# Mutating a minibinder against a Lactobacillus PTS subunit IIA

The target was PTS sugar transporter subunit IIA from Lactobacillus, possibly one domain of it. Every structure and binding outcome here was predicted by computation, and none was measured.

Target sequence: MKIEEEYLRVKISKFSELKDCVINLTRKLEPSLSREEILADIKKRDEMGDGLVSTSILIIHVIDQKIKQDTIFYITLENKISYFSVSEKNDYQLAKVILLVINPKHNLTSANHLMNFIKNK

Starting binder, 94 residues: MSEELEERLEELKEKLLELMEELKAEGRSPSEILDAILEAIENSGFELTEEVFRVISNLFEARFGDIPSEDWSQEQMEGQVEIVIEIIISYLND

The two are predicted to dock like this:
Amino acid sequence: MKIEEEYLRVKISKFSELKDCVINLTRKLEPSLSREEILADIKKRDEMGDGLVSTSILIIHVIDQKIKQDTIFYITLENKISYFSVSEKNDYQLAKVILLVINPKHNLTSANHLMNFIKNK
Amino acid sequence: MSEELEERLEELKEKLLELMEELKAEGRSPSEILDAILEAIENSGFELTEEVFRVISNLFEARFGDIPSEDWSQEQMEGQVEIVIEIIISYLND
């Protein structure tokens, strides 16, 4: 299966709005997942350590066997938002978010644009 | 991309796959196997940043973190190694 990659620019001001954005994107992709299931998937992964890649870039993971179409969303935030990293015990100003919506049973075979997104200023 | 760079990347690809297969056969945990992969990449002589290693870790954990290594298929391991190489190529070509 080929992974889908989508680019978005969003205007949000705080992390709770980012969570709503993540839930909406995931539900459009996979309507069988509820808000509660998506939040639980995110929390389960965060218990292993958050997905902070750099001081301003966070990977959010929605890992669920109900996912039919593996998708990466490359999200640029028009305004930086505050994020507290439990793993790093520090506050950060997020500028970019990568949302992974992945079925762990699928073979992930490509992530063509991921490093370009991280490095692009 | 130079022929020399392509040969080095192919050597790394083969080494990483052999490493995953070996450690899976030994019954190692996903976290132990990830650590070994990252060490092999670090020792490969490619000059990579912490961001690259964090990306590789995140993608590995998304695919394999909750699955005991005994349950990984050959196809899944081959795909993961290809993703790692793709990330490295993407970094180097930028």

The binder sat on the target mainly through helices 3 and 4. On helix 3, V55 and L59 lay against the target's V53, L100, L114 and M115, while R54, E61 and R63 formed salt bridges. Helix 4 ran along the target's loop from N107 to A111 and on to K119.

Each mutant was compared with the parent sequence, the best design up to that point. Mutated positions always belong to the binder.

## Mutant 1

D to Q at position 66 and I to F at position 83 left predicted binding about level. Loop residue 66 traded its salt bridge with the target's K44 for a hydrogen bond and packing, and F83 still rested on target L108. The parent sequence stayed.

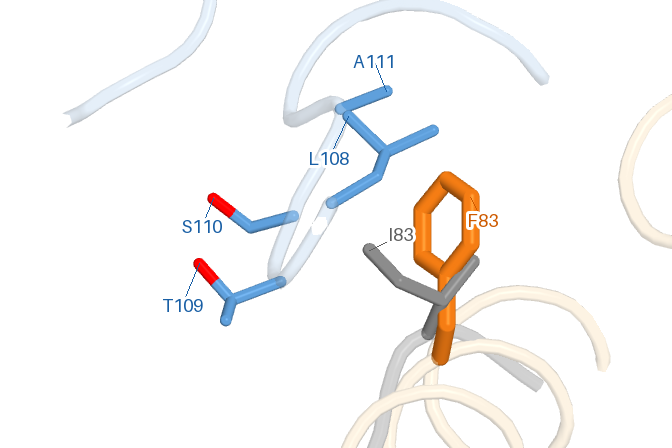
I to F at position 83 near target L108 to A111, with the old side chain gray, the new one orange and target residues blue. These views use one predicted model apiece and draw its polar contacts as dashes; some don't hold up in repeat predictions, and the text doesn't count them.

## Mutant 2

R to E at position 54 and G to L at position 79 gave a large predicted loss and were dropped. No reliable pose emerged. R54 had paired with target E88 and hydrogen-bonded to the target's L52 backbone, so glutamate plausibly replaced attraction with repulsion. Leucine may also have contributed.

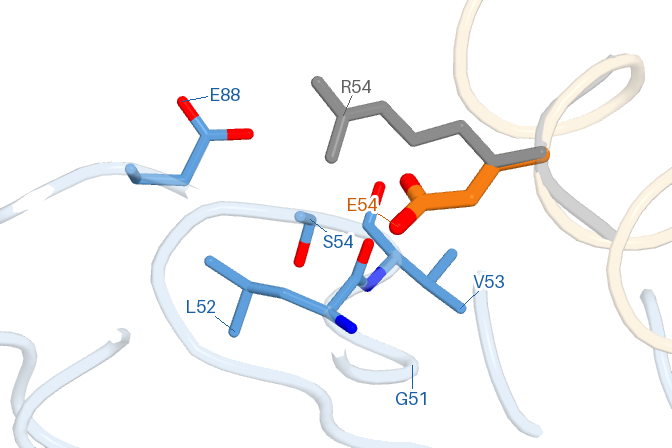
R to E at position 54, overlaid on the earlier pose, with target L52, V53 and E88.

## Mutant 3

With E to L at position 61, R to N at position 63 and D to Q at position 66, the modelled interaction got stronger. L61 and Q66 gave up salt bridges to pack against the target's R45 and K44 respectively, and both reached target M48. N63 lost arginine's extensive contacts, including a salt bridge to target D70. Covering the nonpolar methionine may have outweighed these losses. This became the parent sequence.

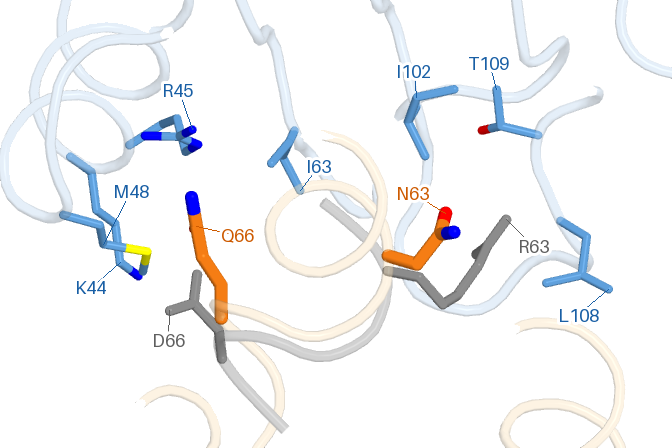
R to N at position 63 and D to Q at position 66, with target K44, M48, I63 and I102.

## Mutant 4

The calculation was indifferent to Q to N at position 66 with G to M at position 79. The shorter N66 only grazed the target's K44, M48 and I63, while M79 reached target N107, perhaps compensating. Neither was kept.

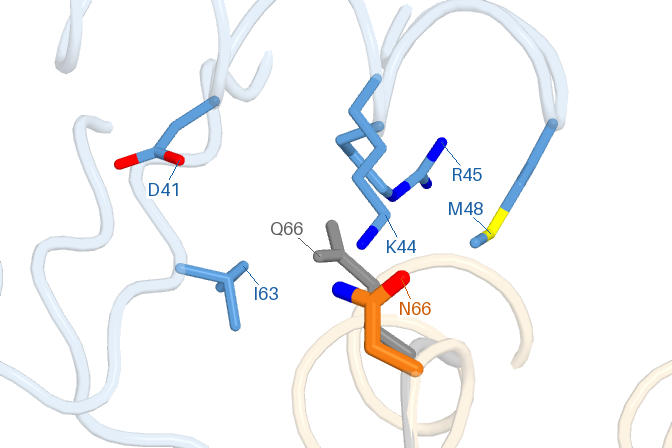
Q to N at position 66, with target K44, M48 and I63.

## Mutant 5

I to W at position 67, Q to T at position 76 and I to Y at position 83 were strongly disfavored by the calculation. Both aromatic rings found contacts, but T76 lost glutamine's hydrogen bond to the target's P104 backbone, and binder N58 lost its bond to target H61. The bulky rings may have unsettled the fit. All three were discarded.

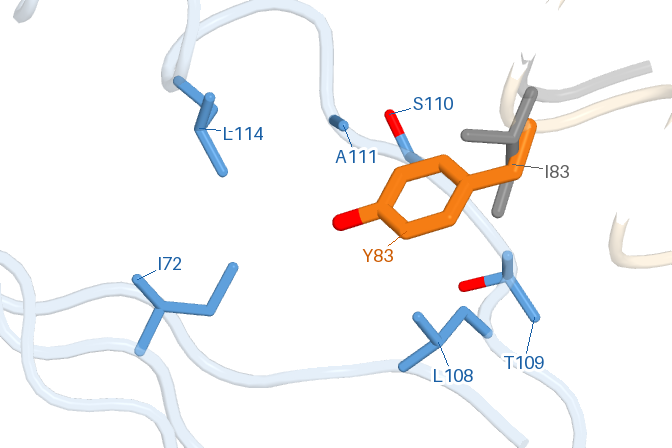
I to Y at position 83, with target L108, S110 and L114.

## Mutant 6

E to D at position 51, E to A at position 75 and E to I at position 86 made binding much less likely, by the model. The binder could not be placed with confidence. E51 had lain against target V53 and I118, and the other two had only brushed the target, so the contacts explained little. The parent sequence stood.

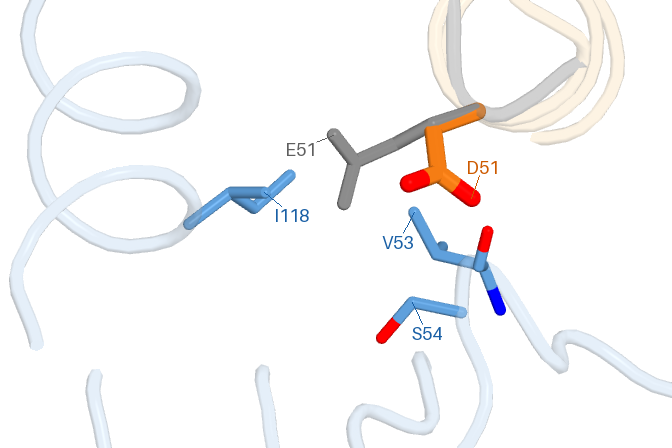
E to D at position 51, superimposed on the earlier pose, with target V53, S54 and I118.

## Mutant 7

S to A at position 90 and D to F at position 94 brought no clear predicted change. Alanine kept the packing on target M115, and the terminal residue switched from target K119 to N116. This edge seemed tolerant, but neither mutation was retained.

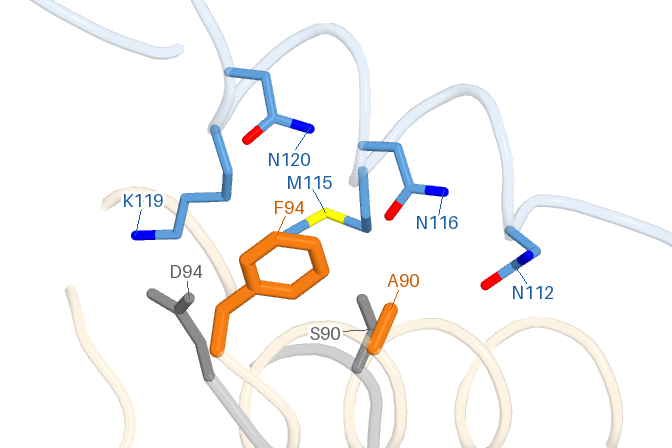
S to A at position 90 and D to F at position 94, with target M115, N116 and K119.

## Mutant 8

After R to M at position 54, N to Y at position 58 and L to W at position 61, the modelled interaction got far weaker. No dependable pose remained. Methionine could not form the salt bridge to target E88, and tyrosine was probably too large to reproduce N58's hydrogen bonds to target R45 and H61. Tryptophan added further bulk. The mutant was dropped.

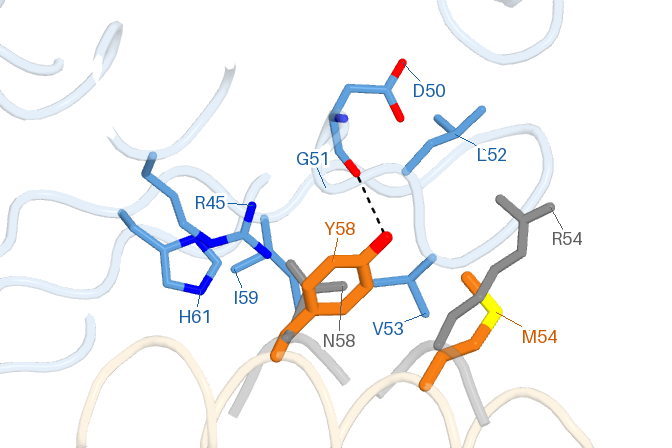
N to Y at position 58 and R to M at position 54, with target R45, V53, I59 and H61.

## Mutant 9

D to S at position 71 and I to R at position 87 produced a large predicted loss. The pose became uncertain. D71 had hardly met the target, whereas I87 had covered target A111 and M115, making a charge on that nonpolar patch the likelier cause. Neither was kept.

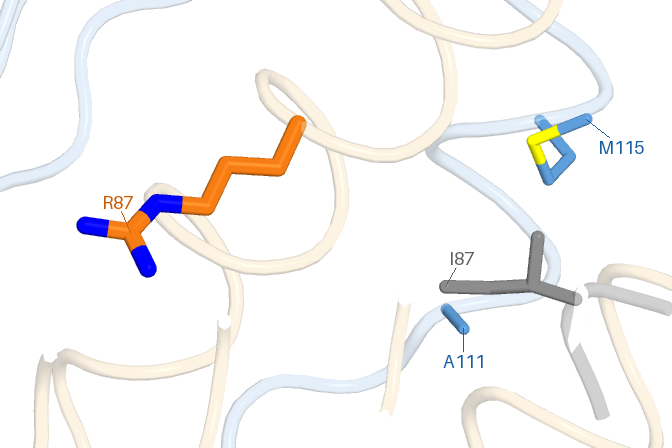
I to R at position 87, overlaid on the earlier pose, with target A111 and M115.

## Mutant 10

Q to K at position 76 and G to A at position 79 were favored by the calculation. Lysine kept the hydrogen bond to the target's P104 backbone, added one to its H106 backbone and lay against its N107. Backbone carbonyls suit lysine's amino group. A79 remained in marginal contact but may have steadied helix 4. Both entered the parent sequence.

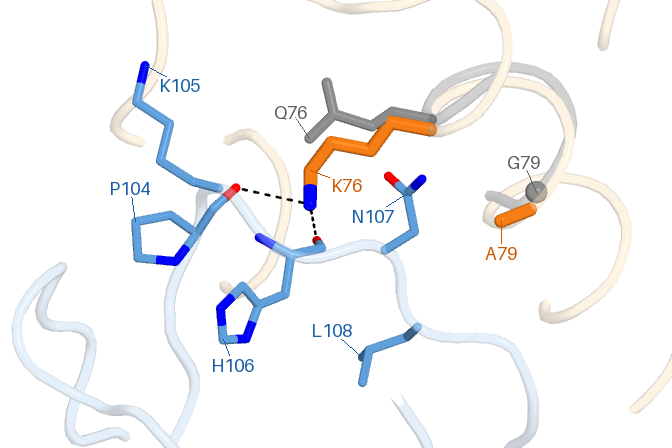
Q to K at position 76 and G to A at position 79, with target P104 to L108.

## Mutant 11

A predicted gain followed V to I at position 55 and N to Q at position 63. Isoleucine kept target V53 and M115 and reached I118 in place of L114. The longer Q63 still lay on target L108 and added a hydrogen bond to the target's H106 backbone. Either extension could have improved the fit, and both were carried forward.

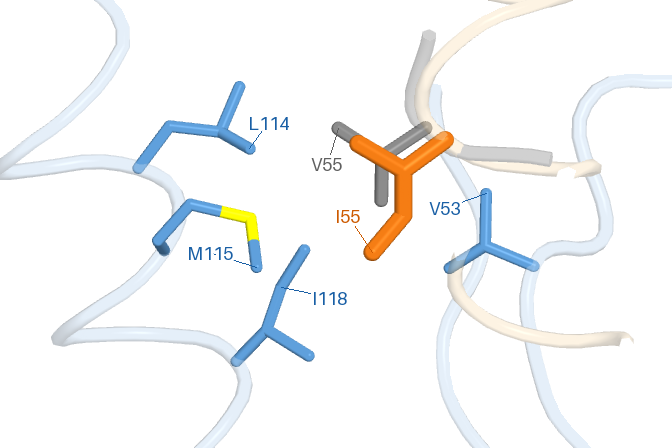
V to I at position 55, with target V53, L114, M115 and I118.

## Mutant 12

E to V at position 51 and A to D at position 62 made the binder about as likely to bind, by the model. D62 gained a salt bridge to target R45 and a hydrogen bond to target H61, but V51 made little contact. The cost of partly burying a charge may have offset the new bonds. The parent sequence stayed.

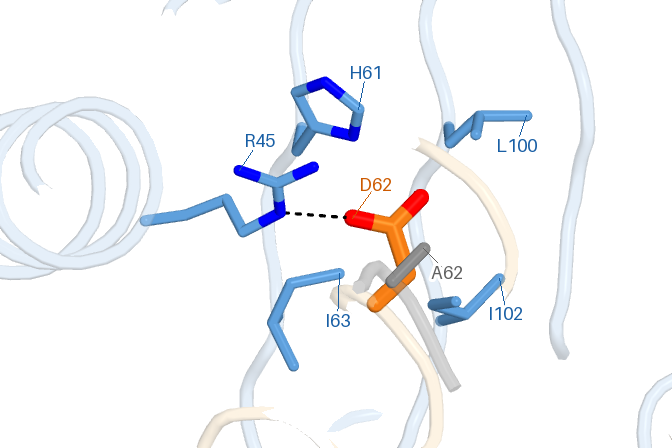
A to D at position 62, with target R45, H61, I63 and I102.

## Mutant 13

R to K at position 54 with G to Y at position 65 was predicted to be neutral. Lysine lost the bond to the target's L52 backbone but preserved the E88 salt bridge, suggesting that charge mattered more. Y65 settled on target K44 as binder Q66 left it. Neither was adopted.

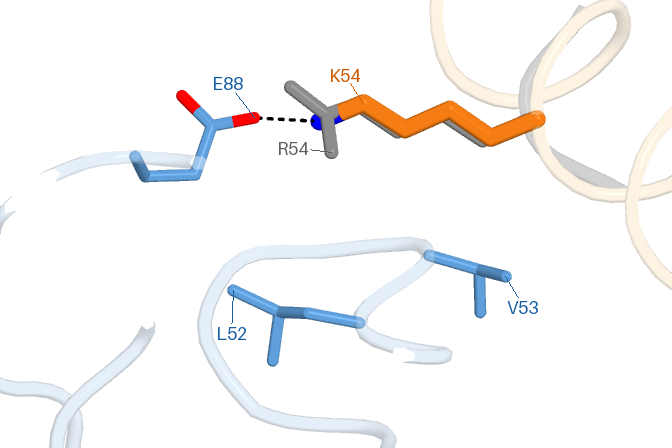
R to K at position 54, with target L52, V53 and E88.

## Mutant 14

The calculation strongly disfavored R to L at position 54 with A to K at position 62. It gave no trustworthy pose. Leucine removed the charge facing target E88, and lysine probably crowded the largely nonpolar site formed by target H61, I63, L100 and I102. Both were discarded.

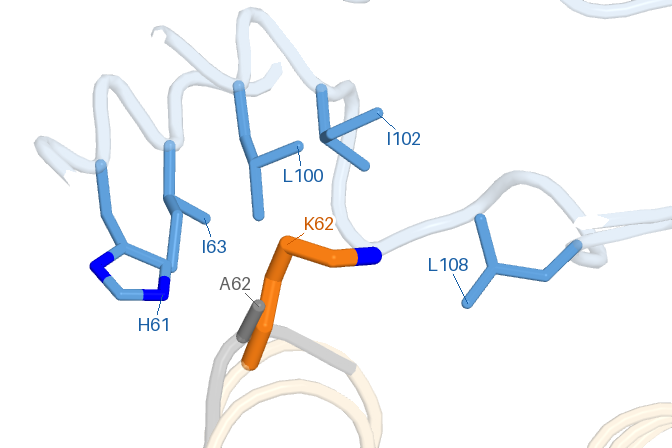
A to K at position 62, with target H61, I63, L100 and I102.

## Mutant 15

N to E at position 43, E to Q at position 51 and I to V at position 83 left the modelled interaction essentially unchanged. Position 43, on helix 2, stayed off the interface. Q51 hydrogen-bonded to the target's V53 backbone, and V83 kept isoleucine's contacts. None was retained.

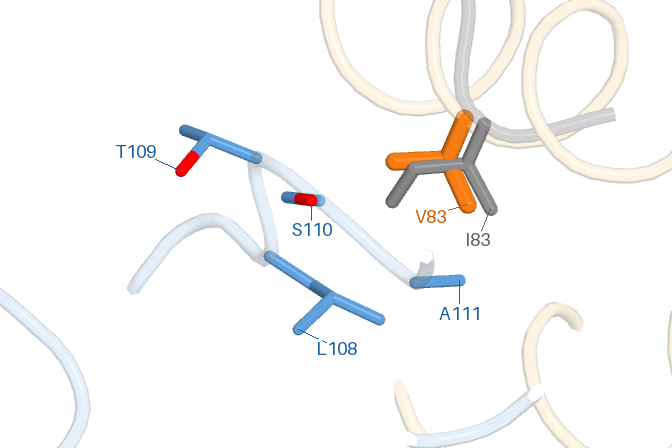
I to V at position 83, with target L108 to A111.

## Mutant 16

R to K at position 54 and A to L at position 62 gave a predicted loss. L62 packed against target H61, I63, L100 and I102, but binder L59, Q63 and Q66 each lost a contact. Since K54 had been tolerated in mutant 13, leucine was the likelier cause, perhaps propping helix 3 away. The parent sequence stood.

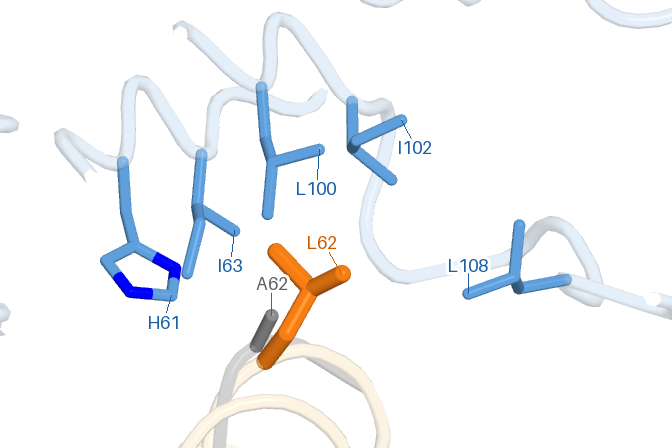
A to L at position 62, with target H61, I63, L100 and I102.

## Mutant 17

G to Y at position 65, E to Q at position 86 and I to V at position 87 yielded neither a predicted gain nor a loss. Y65 again took over target K44 from binder Q66. Q86 hydrogen-bonded to the target's T109 and A111 backbone, and V87 still covered target M115. These apparently even trades were not kept.

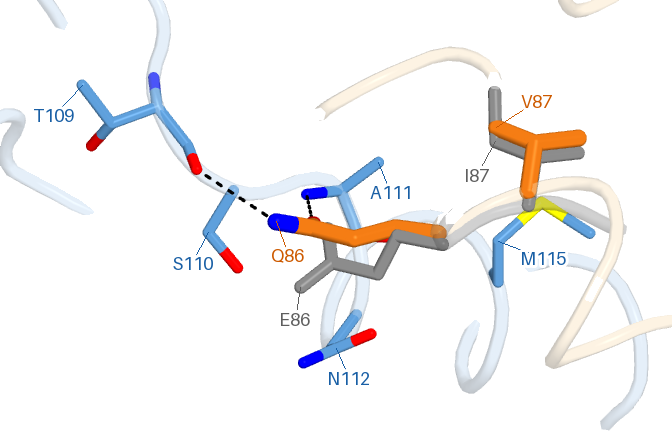
E to Q at position 86 and I to V at position 87, with target T109, A111 and M115.

## Mutant 18

With A to L at position 62 and E to M at position 75, binding became far less likely, by the model. L62 filled the same site as before, and binder L59 again lost target L114. Binder I83 and I87 also shed contacts, while M75 found no stable partner. Crowding at 62 may have recurred, though E75 could have mattered in ways its faint contact did not show. Both were dropped.

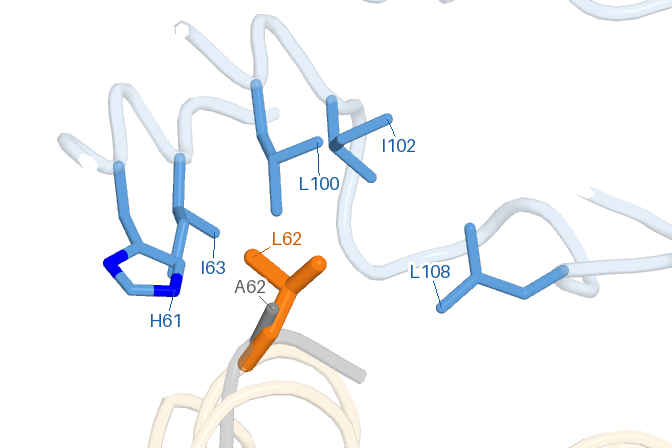
A to L at position 62, with target H61, I63, I102 and L108.

## The final design

The best design was mutant 11, with a confidently modelled interface and a large predicted gain over the start. It carried I55, L61, Q63, Q66, K76 and A79.

Final sequence: MSEELEERLEELKEKLLELMEELKAEGRSPSEILDAILEAIENSGFELTEEVFRIISNLFLAQFGQIPSEDWSQEKMEAQVEIVIEIIISYLND

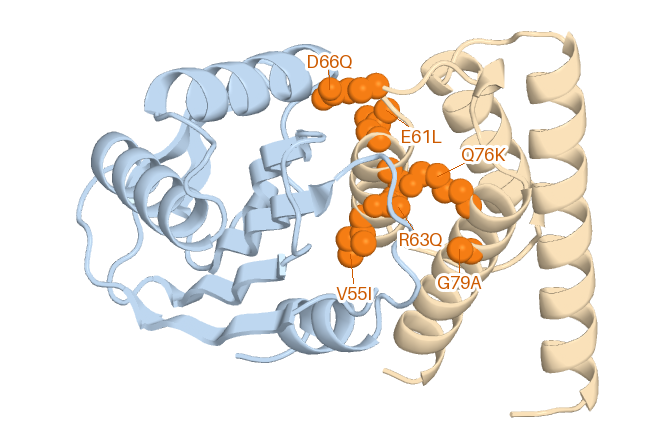
The final complex, with the target pale blue, the binder pale orange and the side chains that differ from the start as orange spheres.

## What this target wants

Mutations always came in groups, so preferences at single positions are inferences. The predictions favor a positive charge at binder position 54, facing target E88, and aliphatic side chains at 55, 59, 61 and 87, covering the target's M48, V53, L114, M115 and I118. They favor hydrogen bonding around that core: N58 to target R45 and H61, Q66 to target K44, and Q63 and K76 to the target's backbone at P104 to H106. Alanine suited 62 and 79, and 83 accepted isoleucine, valine or phenylalanine.

The predictions argue against removing the positive charge at 54, leucine or lysine at 62, and arginine at 87. With less certainty, they also argue against aromatic bulk at 58 and 61 and against replacing E75. Extra contacts alone did not reliably bring a predicted gain, particularly when neighboring residues lost theirs.